# Editing a minibinder against a bacterial cytochrome P450

The target is a bacterial cytochrome P450: MLSARDDEGRPFSDDVIFGNLMGMLLAGEDTTAYALGWAVHQLCDSPESVMELRREADELLGTSDVAADIETANKLAFAGAVANETMRLRPVTPVVVILEAKVETVVGDLLVPEGTRVFVLVRPAACDPYHFAEPQAFRPRRWLGENAGAHDVSAHIPFGSGPRLCPGRSLALLEMKLLLSMLYRNFNVERVGGAEGVRENFAFTMSPVGLKVRLRRRSSALADTTTA

The starting minibinder: SDDDFEDLAEEAKRFVKLFKKNEDDFIIDVTEFVKALFKMGLSASKGKMDDEEMDEKFVKIFTFDKDDDDEDDDKKKKKKHH

Predicted structure:
Amino acid sequence: MLSARDDEGRPFSDDVIFGNLMGMLLAGEDTTAYALGWAVHQLCDSPESVMELRREADELLGTSDVAADIETANKLAFAGAVANETMRLRPVTPVVVILEAKVETVVGDLLVPEGTRVFVLVRPAACDPYHFAEPQAFRPRRWLGENAGAHDVSAHIPFGSGPRLCPGRSLALLEMKLLLSMLYRNFNVERVGGAEGVRENFAFTMSPVGLKVRLRRRSSALADTTTA
Amino acid sequence: SDDDFEDLAEEAKRFVKLFKKNEDDFIIDVTEFVKALFKMGLSASKGKMDDEEMDEKFVKIFTFDKDDDDEDDDKKKKKKHH
């Protein structure tokens, strides 16, 4: 995150730098809903990821249909990886910090006149091949195990970074883990219509429009597998 | 907050139970589904609805029956109720 200074080189106070944090201050429920929509959209085209989500949920939820406590949800590493990969490719808030210069200032190598609004964009760093191998590919496992060090985690700022880090980041990730594990534990999830019928609504938030899925009773094959 | 997580978990459980009692598939708009789970959890935690009222709301919100899909047809036959 950039650190701005006044004409005398002092760090700016919060009063000098303020951002419209609407992407971070939207009801966390809406941003979680949009992120889950994008995750489900990606998963409809990734049967290997669906299989991994199901395996994880089947193992860690035991006899429960959902991850009913935070301790269980915290163990859902692959669901967390799906959430992070989804937000890398489809950041719900493409601008995580909106700042206004209260006085003329310098940000990095840029002179910023008084009253200038500065927007921090998420997607360029998140999709840069310098930071992420195969940046356009949906590969949740890049976030796990030995692959976790193969990319620059600091370029992934869907919740912001530094002093402006979204205070709800941990809860949002837990909620996505809960919802992803619930859906794939209990249902076969199939997109209604083609992928091309789902549009990205670009506004202050980037939401999937037209994503409908069919939830079907998951076959008893899981129960047979666990008993075999 | 932890309360928000627990509220969502309870509504997710309710949804799965409702689905398992139903013989038909559900068709959901994913984002509206998630928003509804949050809204129902808040209402339940504040004591605004009992379990039976919550189940009825889930059925209406999540099944997308033909009445909801045919709202334009309601204009031709009779007024929408409630």

Every structure here is a prediction, and every verdict on binding is computed from those structures rather than measured.

## p.Ile27Glu, p.Thr31Pro and p.Val34Ala

Ile27, on the binder's strand, touches target Lys212 and Arg214. In the binder's second helix, Thr31 meets target Ala33, Tyr34 and Pro208, and Val34 meets target Ala33, Leu36 and Leu179.

The mutant ranks level with the start, which remains the reference. Glu27 forms a salt bridge with Arg214 and Pro31 keeps the threonine's partners, perhaps offsetting the leucine contacts that binder Ala34 gives up.

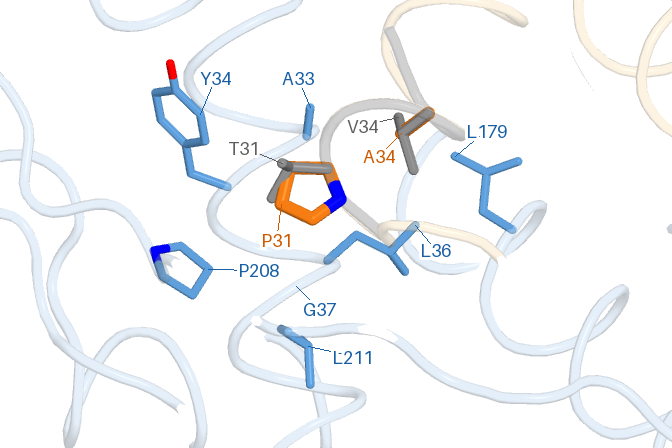
Edits p.Thr31Pro and p.Val34Ala near target Ala33, Tyr34 and Leu36, with old side chains gray, new ones orange and target residues blue. Dashes in these pictures mark polar contacts in a single prediction; the description keeps to bonds found in a majority of the models.

## p.Ala9Met, p.Ala12Leu and p.Ile28Val

The binder's first helix presents Ala9 to target Leu178 and Ala12 to target Met182. Its strand residue Ile28 lies against target Val213 and Leu215.

This is a predicted loss. Met9 and Leu12 reach more of the target, but Val28 stops packing against Val213 and other hydrophobic contacts disappear. The added bulk may disturb the fit.

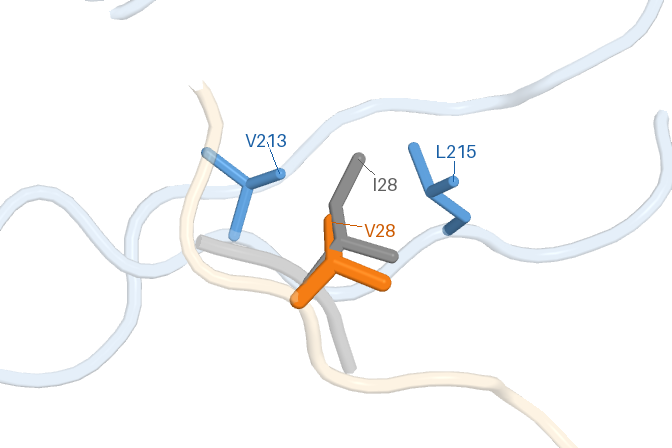
Edit p.Ile28Val beside target Val213 and Leu215.

## p.Phe26Leu, p.Phe33Val and p.Leu37Ala

Binder Phe26 pairs its backbone with target Leu215. From the second helix, Phe33 touches target Met182 and Leu37 grazes target Leu179.

The mutant ranks far worse. Its pose shifts, bringing Val33 to target Leu25 and Ala37 to target Met22. Shrinking these hydrophobic residues together may remove support for the original arrangement.

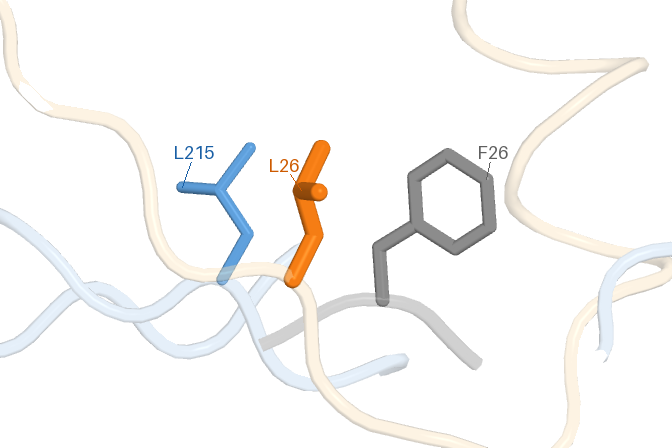
Edit p.Phe26Leu at target Leu215, with the old binder overlaid on the new pose.

## p.Leu8Asn, p.Val30Trp and p.Lys35Phe

Leu8, in the binder's first helix, contacts target Glu175, Leu178 and Leu179. In the second, Val30 nestles among target Leu36, Gly37, Val40, Leu211 and Val213, while Lys35 hydrogen-bonds to target Tyr34.

A large predicted loss follows, with a shifted pose. Trp30 keeps its neighbors but may be too bulky, Asn8 trades hydrophobic packing for a hydrogen bond to Glu175, and Phe35 finds no lasting partner.

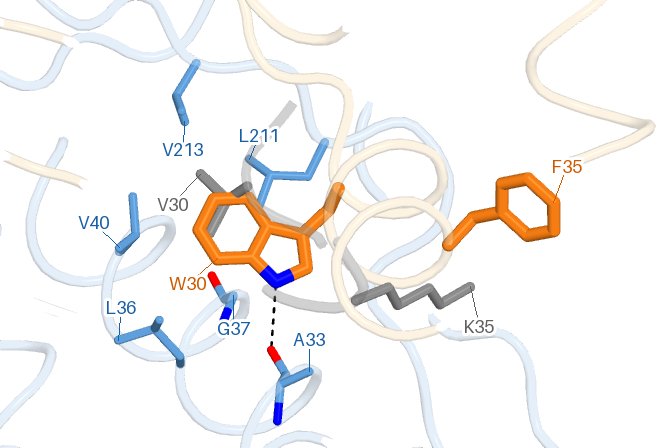
Edits p.Val30Trp and p.Lys35Phe with target Ala33, Leu36 and Val40, the old binder overlaid on the new pose.

## p.Phe5Asn, p.Phe26Tyr and p.Phe38His

Binder Phe5, early in the first helix, covers target Asp69, Ile70, Ala73, Leu174 and Leu178. Phe26 pairs with target Leu215, and second-helix Phe38 rests on target Glu29, Thr32 and Glu175.

This combination ranks much worse. Asn5 retains only Leu174, His38 swaps its packing for a hydrogen bond to Glu175, and Tyr26 preserves the backbone pairing. Lost nonpolar burial is the likely cost.

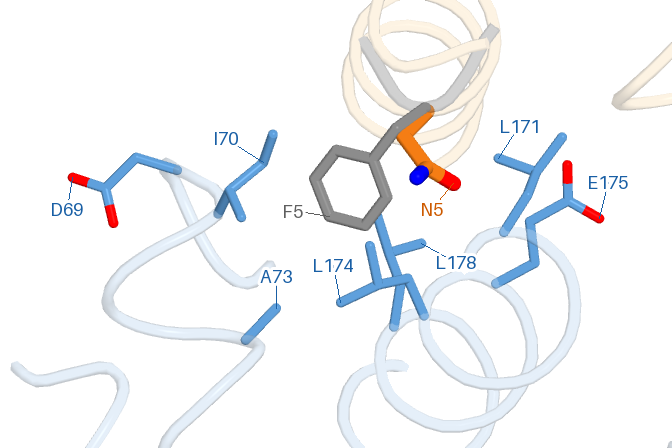
Edit p.Phe5Asn among target Ile70, Ala73, Leu174 and Leu178.

## p.Phe19His, p.Asp25Tyr and p.Ile27Met

Binder Phe19, late in the first helix, touches target Phe187 and Leu215 through Arg217. On the strand, Asp25 forms a salt bridge with target Arg216, and Ile27 contacts target Lys212 and Arg214.

The result is a predicted loss. His19 keeps only Phe187, Met27 moves to target Val192, and neutral Tyr25 cannot form the bridge, so both packing and charge pairing probably suffer.

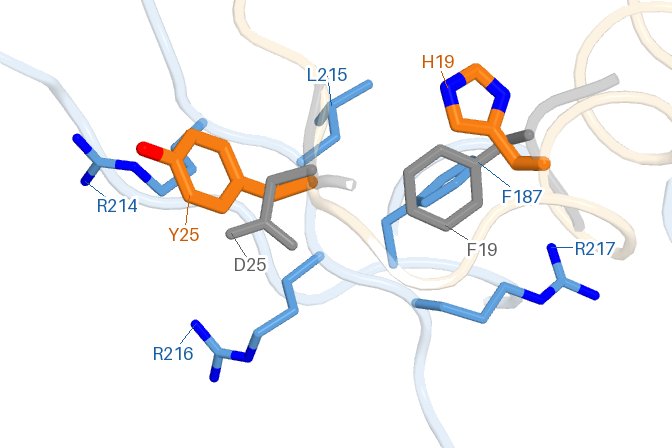
Edits p.Phe19His and p.Asp25Tyr near target Phe187, Arg214 and Arg216.

## p.Asp25Glu, p.Phe26Ile and p.Phe33Leu

Binder Asp25 bridges to target Arg216, Phe26 holds target Leu215 through its backbone, and Phe33 leans on target Met182.

The mutant ranks better and becomes the reference. The longer Glu25 bridges to target Arg214, Ile26 adds side-chain packing against Leu215, and Leu33 only brushes target Leu183. Binder Asp24 also gains a backbone hydrogen bond with target Arg217. Isoleucine favors strands, which may help, though no edit can be credited alone.

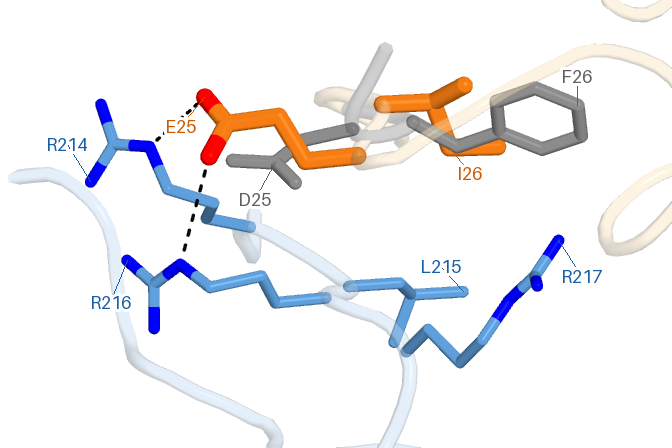
Edits p.Asp25Glu and p.Phe26Ile along target Arg214 to Arg217.

## p.Leu8Thr, p.Leu33Gly and p.Val34Ser

Binder Leu8 sits against target Glu175, Leu178 and Leu179. Leu33 skims target Leu183, and Val34 touches target Ala33, Leu36 and Leu179.

The predicted loss is large. Thr8 hydrogen-bonds to Glu175 but leaves Leu179, Ser34 keeps only Ala33, and Gly33 has no stable contact. Hydrophobic surface is lost, and glycine may also loosen the helix.

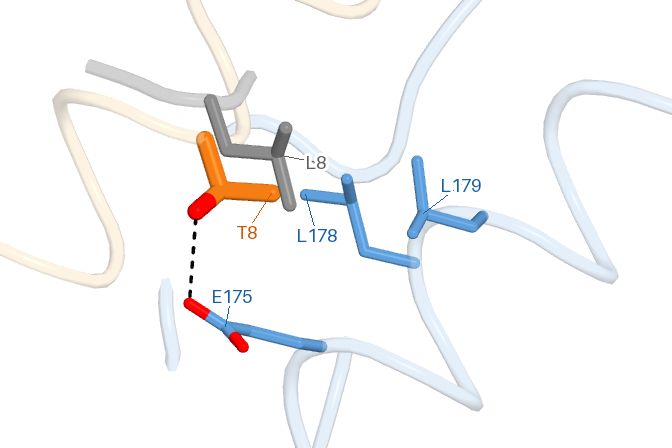
Edit p.Leu8Thr facing target Glu175, Leu178 and Leu179.

## p.Glu6Val, p.Glu11Val and p.Phe38Leu

Glu6 and Glu11, in the binder's first helix, have no persistent target partners. Phe38 meets target Glu29, Thr32 and Glu175.

These edits bring a predicted gain and are carried into the new reference. Leu38 keeps those neighbors and adds target Leu179, while Val6 grazes target Ala68 and Val11 stays uninvolved. Leucine may fit better, or shedding negative charge may help near an acidic surface.

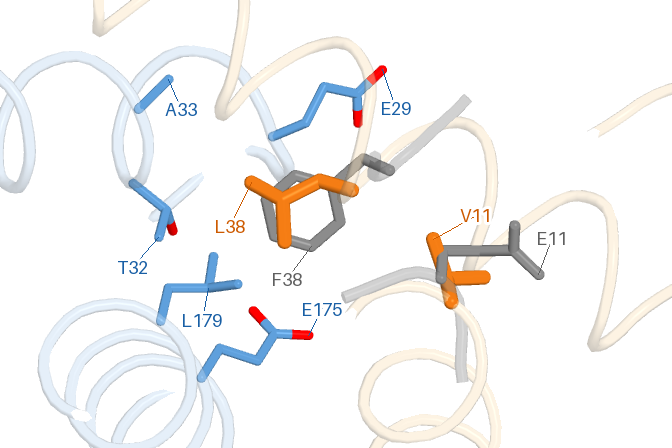
Edits p.Phe38Leu and p.Glu11Val with target Glu29, Thr32, Glu175 and Leu179.

## p.Val16Ile, p.Phe19Trp and p.Ile26Ala

Val16, in the binder's first helix, contacts target Asp65, Met182, Asn186 and Phe187. Phe19 touches target Phe187, Leu215 and Arg217, and Ile26 lies against Leu215.

The mutant ranks worse. Ile16 keeps the same partners and Trp19 loses Arg217. Ala26 retains the backbone bond but not the packing, a plausible source of the drop.

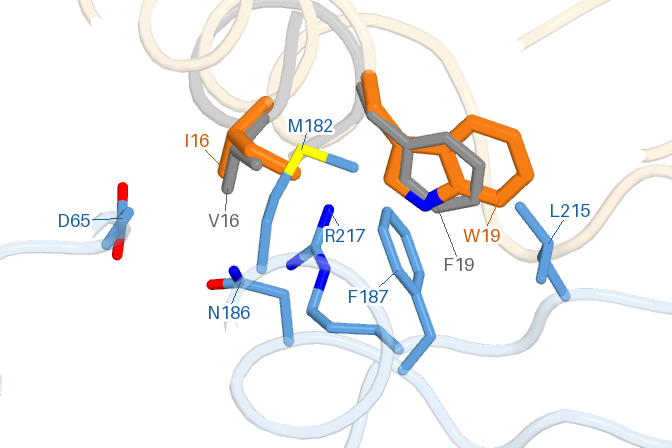
Edits p.Val16Ile and p.Phe19Trp near target Met182, Phe187 and Leu215.

## p.Asp4Leu, p.Ala12Glu and p.Leu38Glu

Binder Asp4, in the first helix, brushes target Leu171, and Ala12 lies lightly against target Val66, Leu179 and Met182. Leu38 touches target Glu29, Thr32, Glu175 and Leu179.

This one ranks far worse, and the prediction settles on no reliable pose. New contacts cannot be read, but Glu12 would put charge on a hydrophobic patch and Glu38 would face other glutamates.

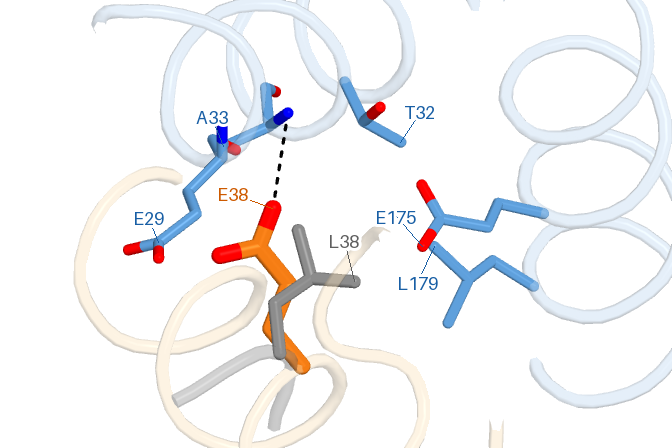
Edit p.Leu38Glu with target Glu29, Thr32 and Glu175.

## p.Ile27Met, p.Asp29Ile and p.Leu37Val

On the binder's strand, Ile27 contacts target Val192, Lys212 and Arg214, and Asp29 skirts target Gly210 through Lys212. Leu37 lightly touches target Leu179 and Met182.

A steep predicted loss results. The binder docks differently, with Met27 on the target's Ile70 patch and Ile29 on target Leu26. A more hydrophobic strand may invite this alternative placement.

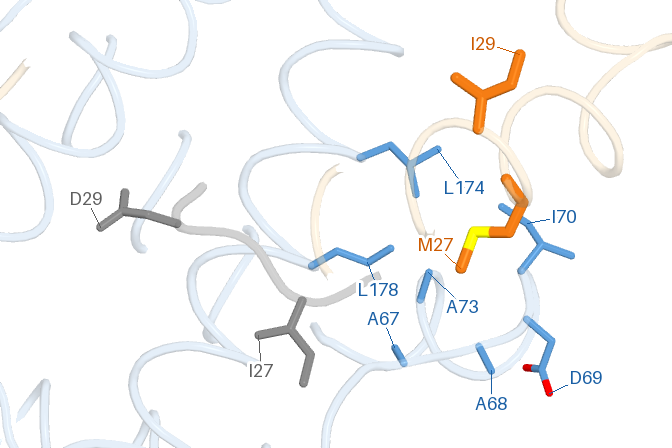
Edits p.Ile27Met and p.Asp29Ile with target Ile70, Leu174 and Leu178, the old binder overlaid on the new pose.

## p.Asp29Asn, p.Val30Pro and p.Lys39Ile

Binder Asp29 lies loosely by target Lys212. Val30 touches target Val40, Leu211 and Val213, with a backbone bond to Leu211, while second-helix Lys39 has no regular partner.

The ranking is essentially unchanged, so the reference stays. Asn29 remains peripheral. Pro30 lacks the amide hydrogen for the backbone bond but keeps the packing, and Ile39 reaches target Glu29, possibly compensating.

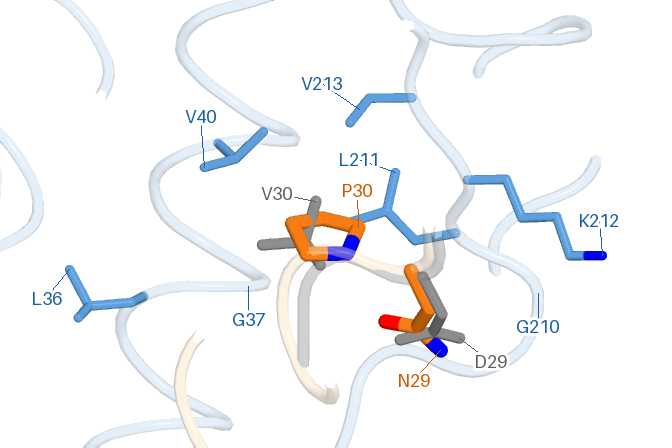
Edits p.Val30Pro and p.Asp29Asn near target Val40, Leu211 and Val213.

## p.Lys20Glu, p.Glu25Asp and p.Lys35Ala

Lys20, in the binder's first helix, bridges to target Asp65 and hydrogen-bonds to target Asn186 and Arg217. Glu25 bridges to target Arg214, and Lys35 rests on target Ala33 and Tyr34.

The mutant ranks worse. Both salt bridges vanish, Ala35 leaves Tyr34, and the binder's neighboring loop loses its bonds to Arg217. Charge reversal near Asp65 probably contributes.

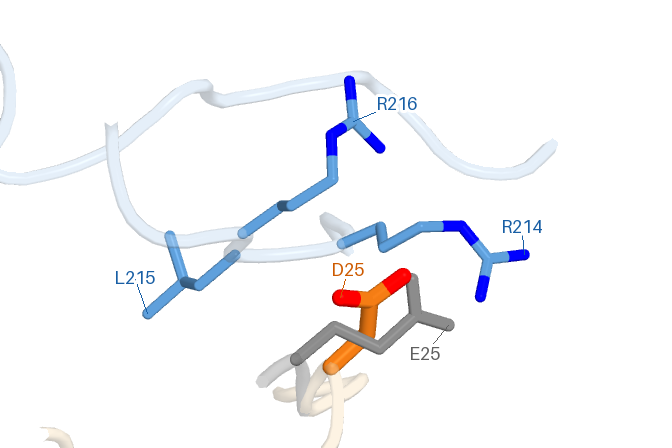
Edit p.Glu25Asp beside target Arg214 and Arg216.

## p.Asp4Glu, p.Val16Ile and p.Phe19Trp

Binder Asp4 grazes target Leu171, while Val16 and Phe19 both contact target Phe187.

There is no clear predicted gain or loss, and the reference stands. Glu4 packs against Leu171, and Ile16 and Trp19 still touch Phe187. That same pair ranked worse alongside p.Ile26Ala, which points to the alanine, although Glu4 could be compensating here.

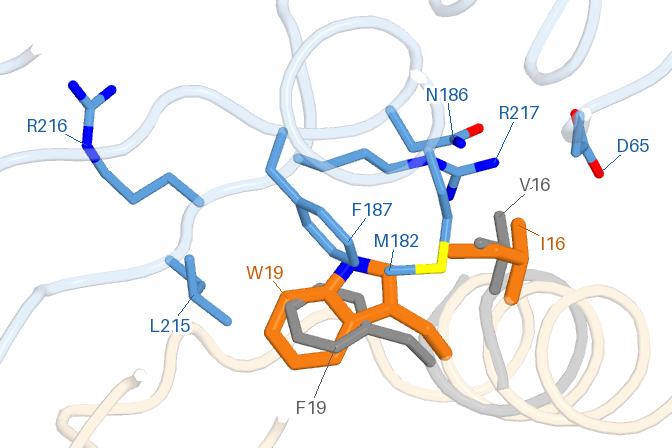
Edits p.Val16Ile and p.Phe19Trp near target Phe187, Leu215 and Arg216.

## p.Phe15Asn, p.Ile26Phe and p.Val30Ile

Phe15, in the binder's first helix, touches target Met182 and Phe187. Ile26 packs against target Leu215, and Val30 against target Val40, Leu211 and Val213.

The outcome is a predicted loss. Ile30 adds target Leu183, but Asn15 disengages and Phe26 keeps only its backbone bond. The lost packing probably outweighs the addition.

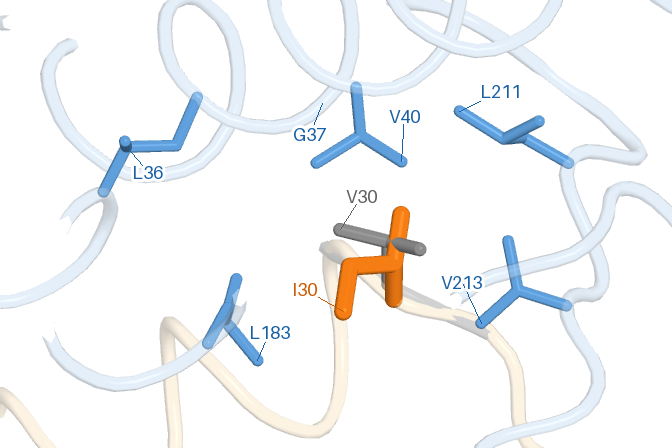
Edit p.Val30Ile among target Val40, Leu183, Leu211 and Val213.

## What this target wants

The best design carries p.Glu6Val, p.Glu11Val, p.Asp25Glu, p.Phe26Ile, p.Phe33Leu and p.Phe38Leu. It ranks better than the start and has a confidently predicted interface.

Its sequence: SDDDFVDLAEVAKRFVKLFKKNEDEIIIDVTELVKALLKMGLSASKGKMDDEEMDEKFVKIFTFDKDDDDEDDDKKKKKKHH

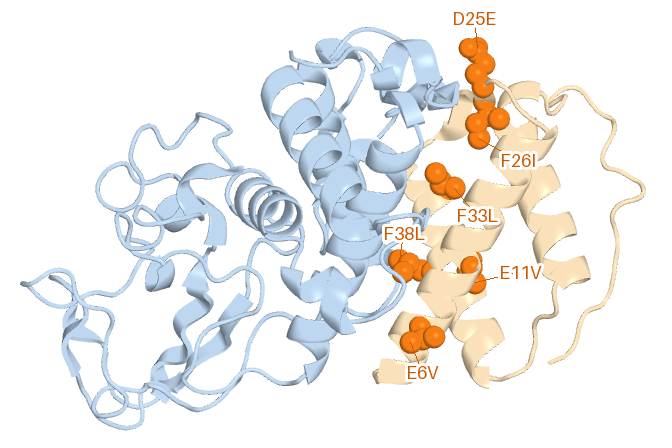
The final complex, with the target pale blue, the binder pale orange and side chains changed from the start as orange spheres.

Because the edits came in groups, lessons about single positions are inferences. The predictions favor a hydrophobic first helix, with binder Phe5 and Leu8 around target Leu178, and Phe15, Val16 and a large aromatic at 19 around target Phe187. On the strand, they favor backbone pairing with target Val213 and Leu215, and isoleucine at binder position 26. In the second helix, they favor a compact nonpolar residue at 30 and leucine at 33 and 38.

Charge appears useful where it has a partner, as with binder Lys20 at target Asp65 and binder Glu25 at target Arg214. The predictions argue against polar replacements at binder positions 5, 8 and 15, acids at 12 and 38, tryptophan at 30, and very small side chains at 26 and 33.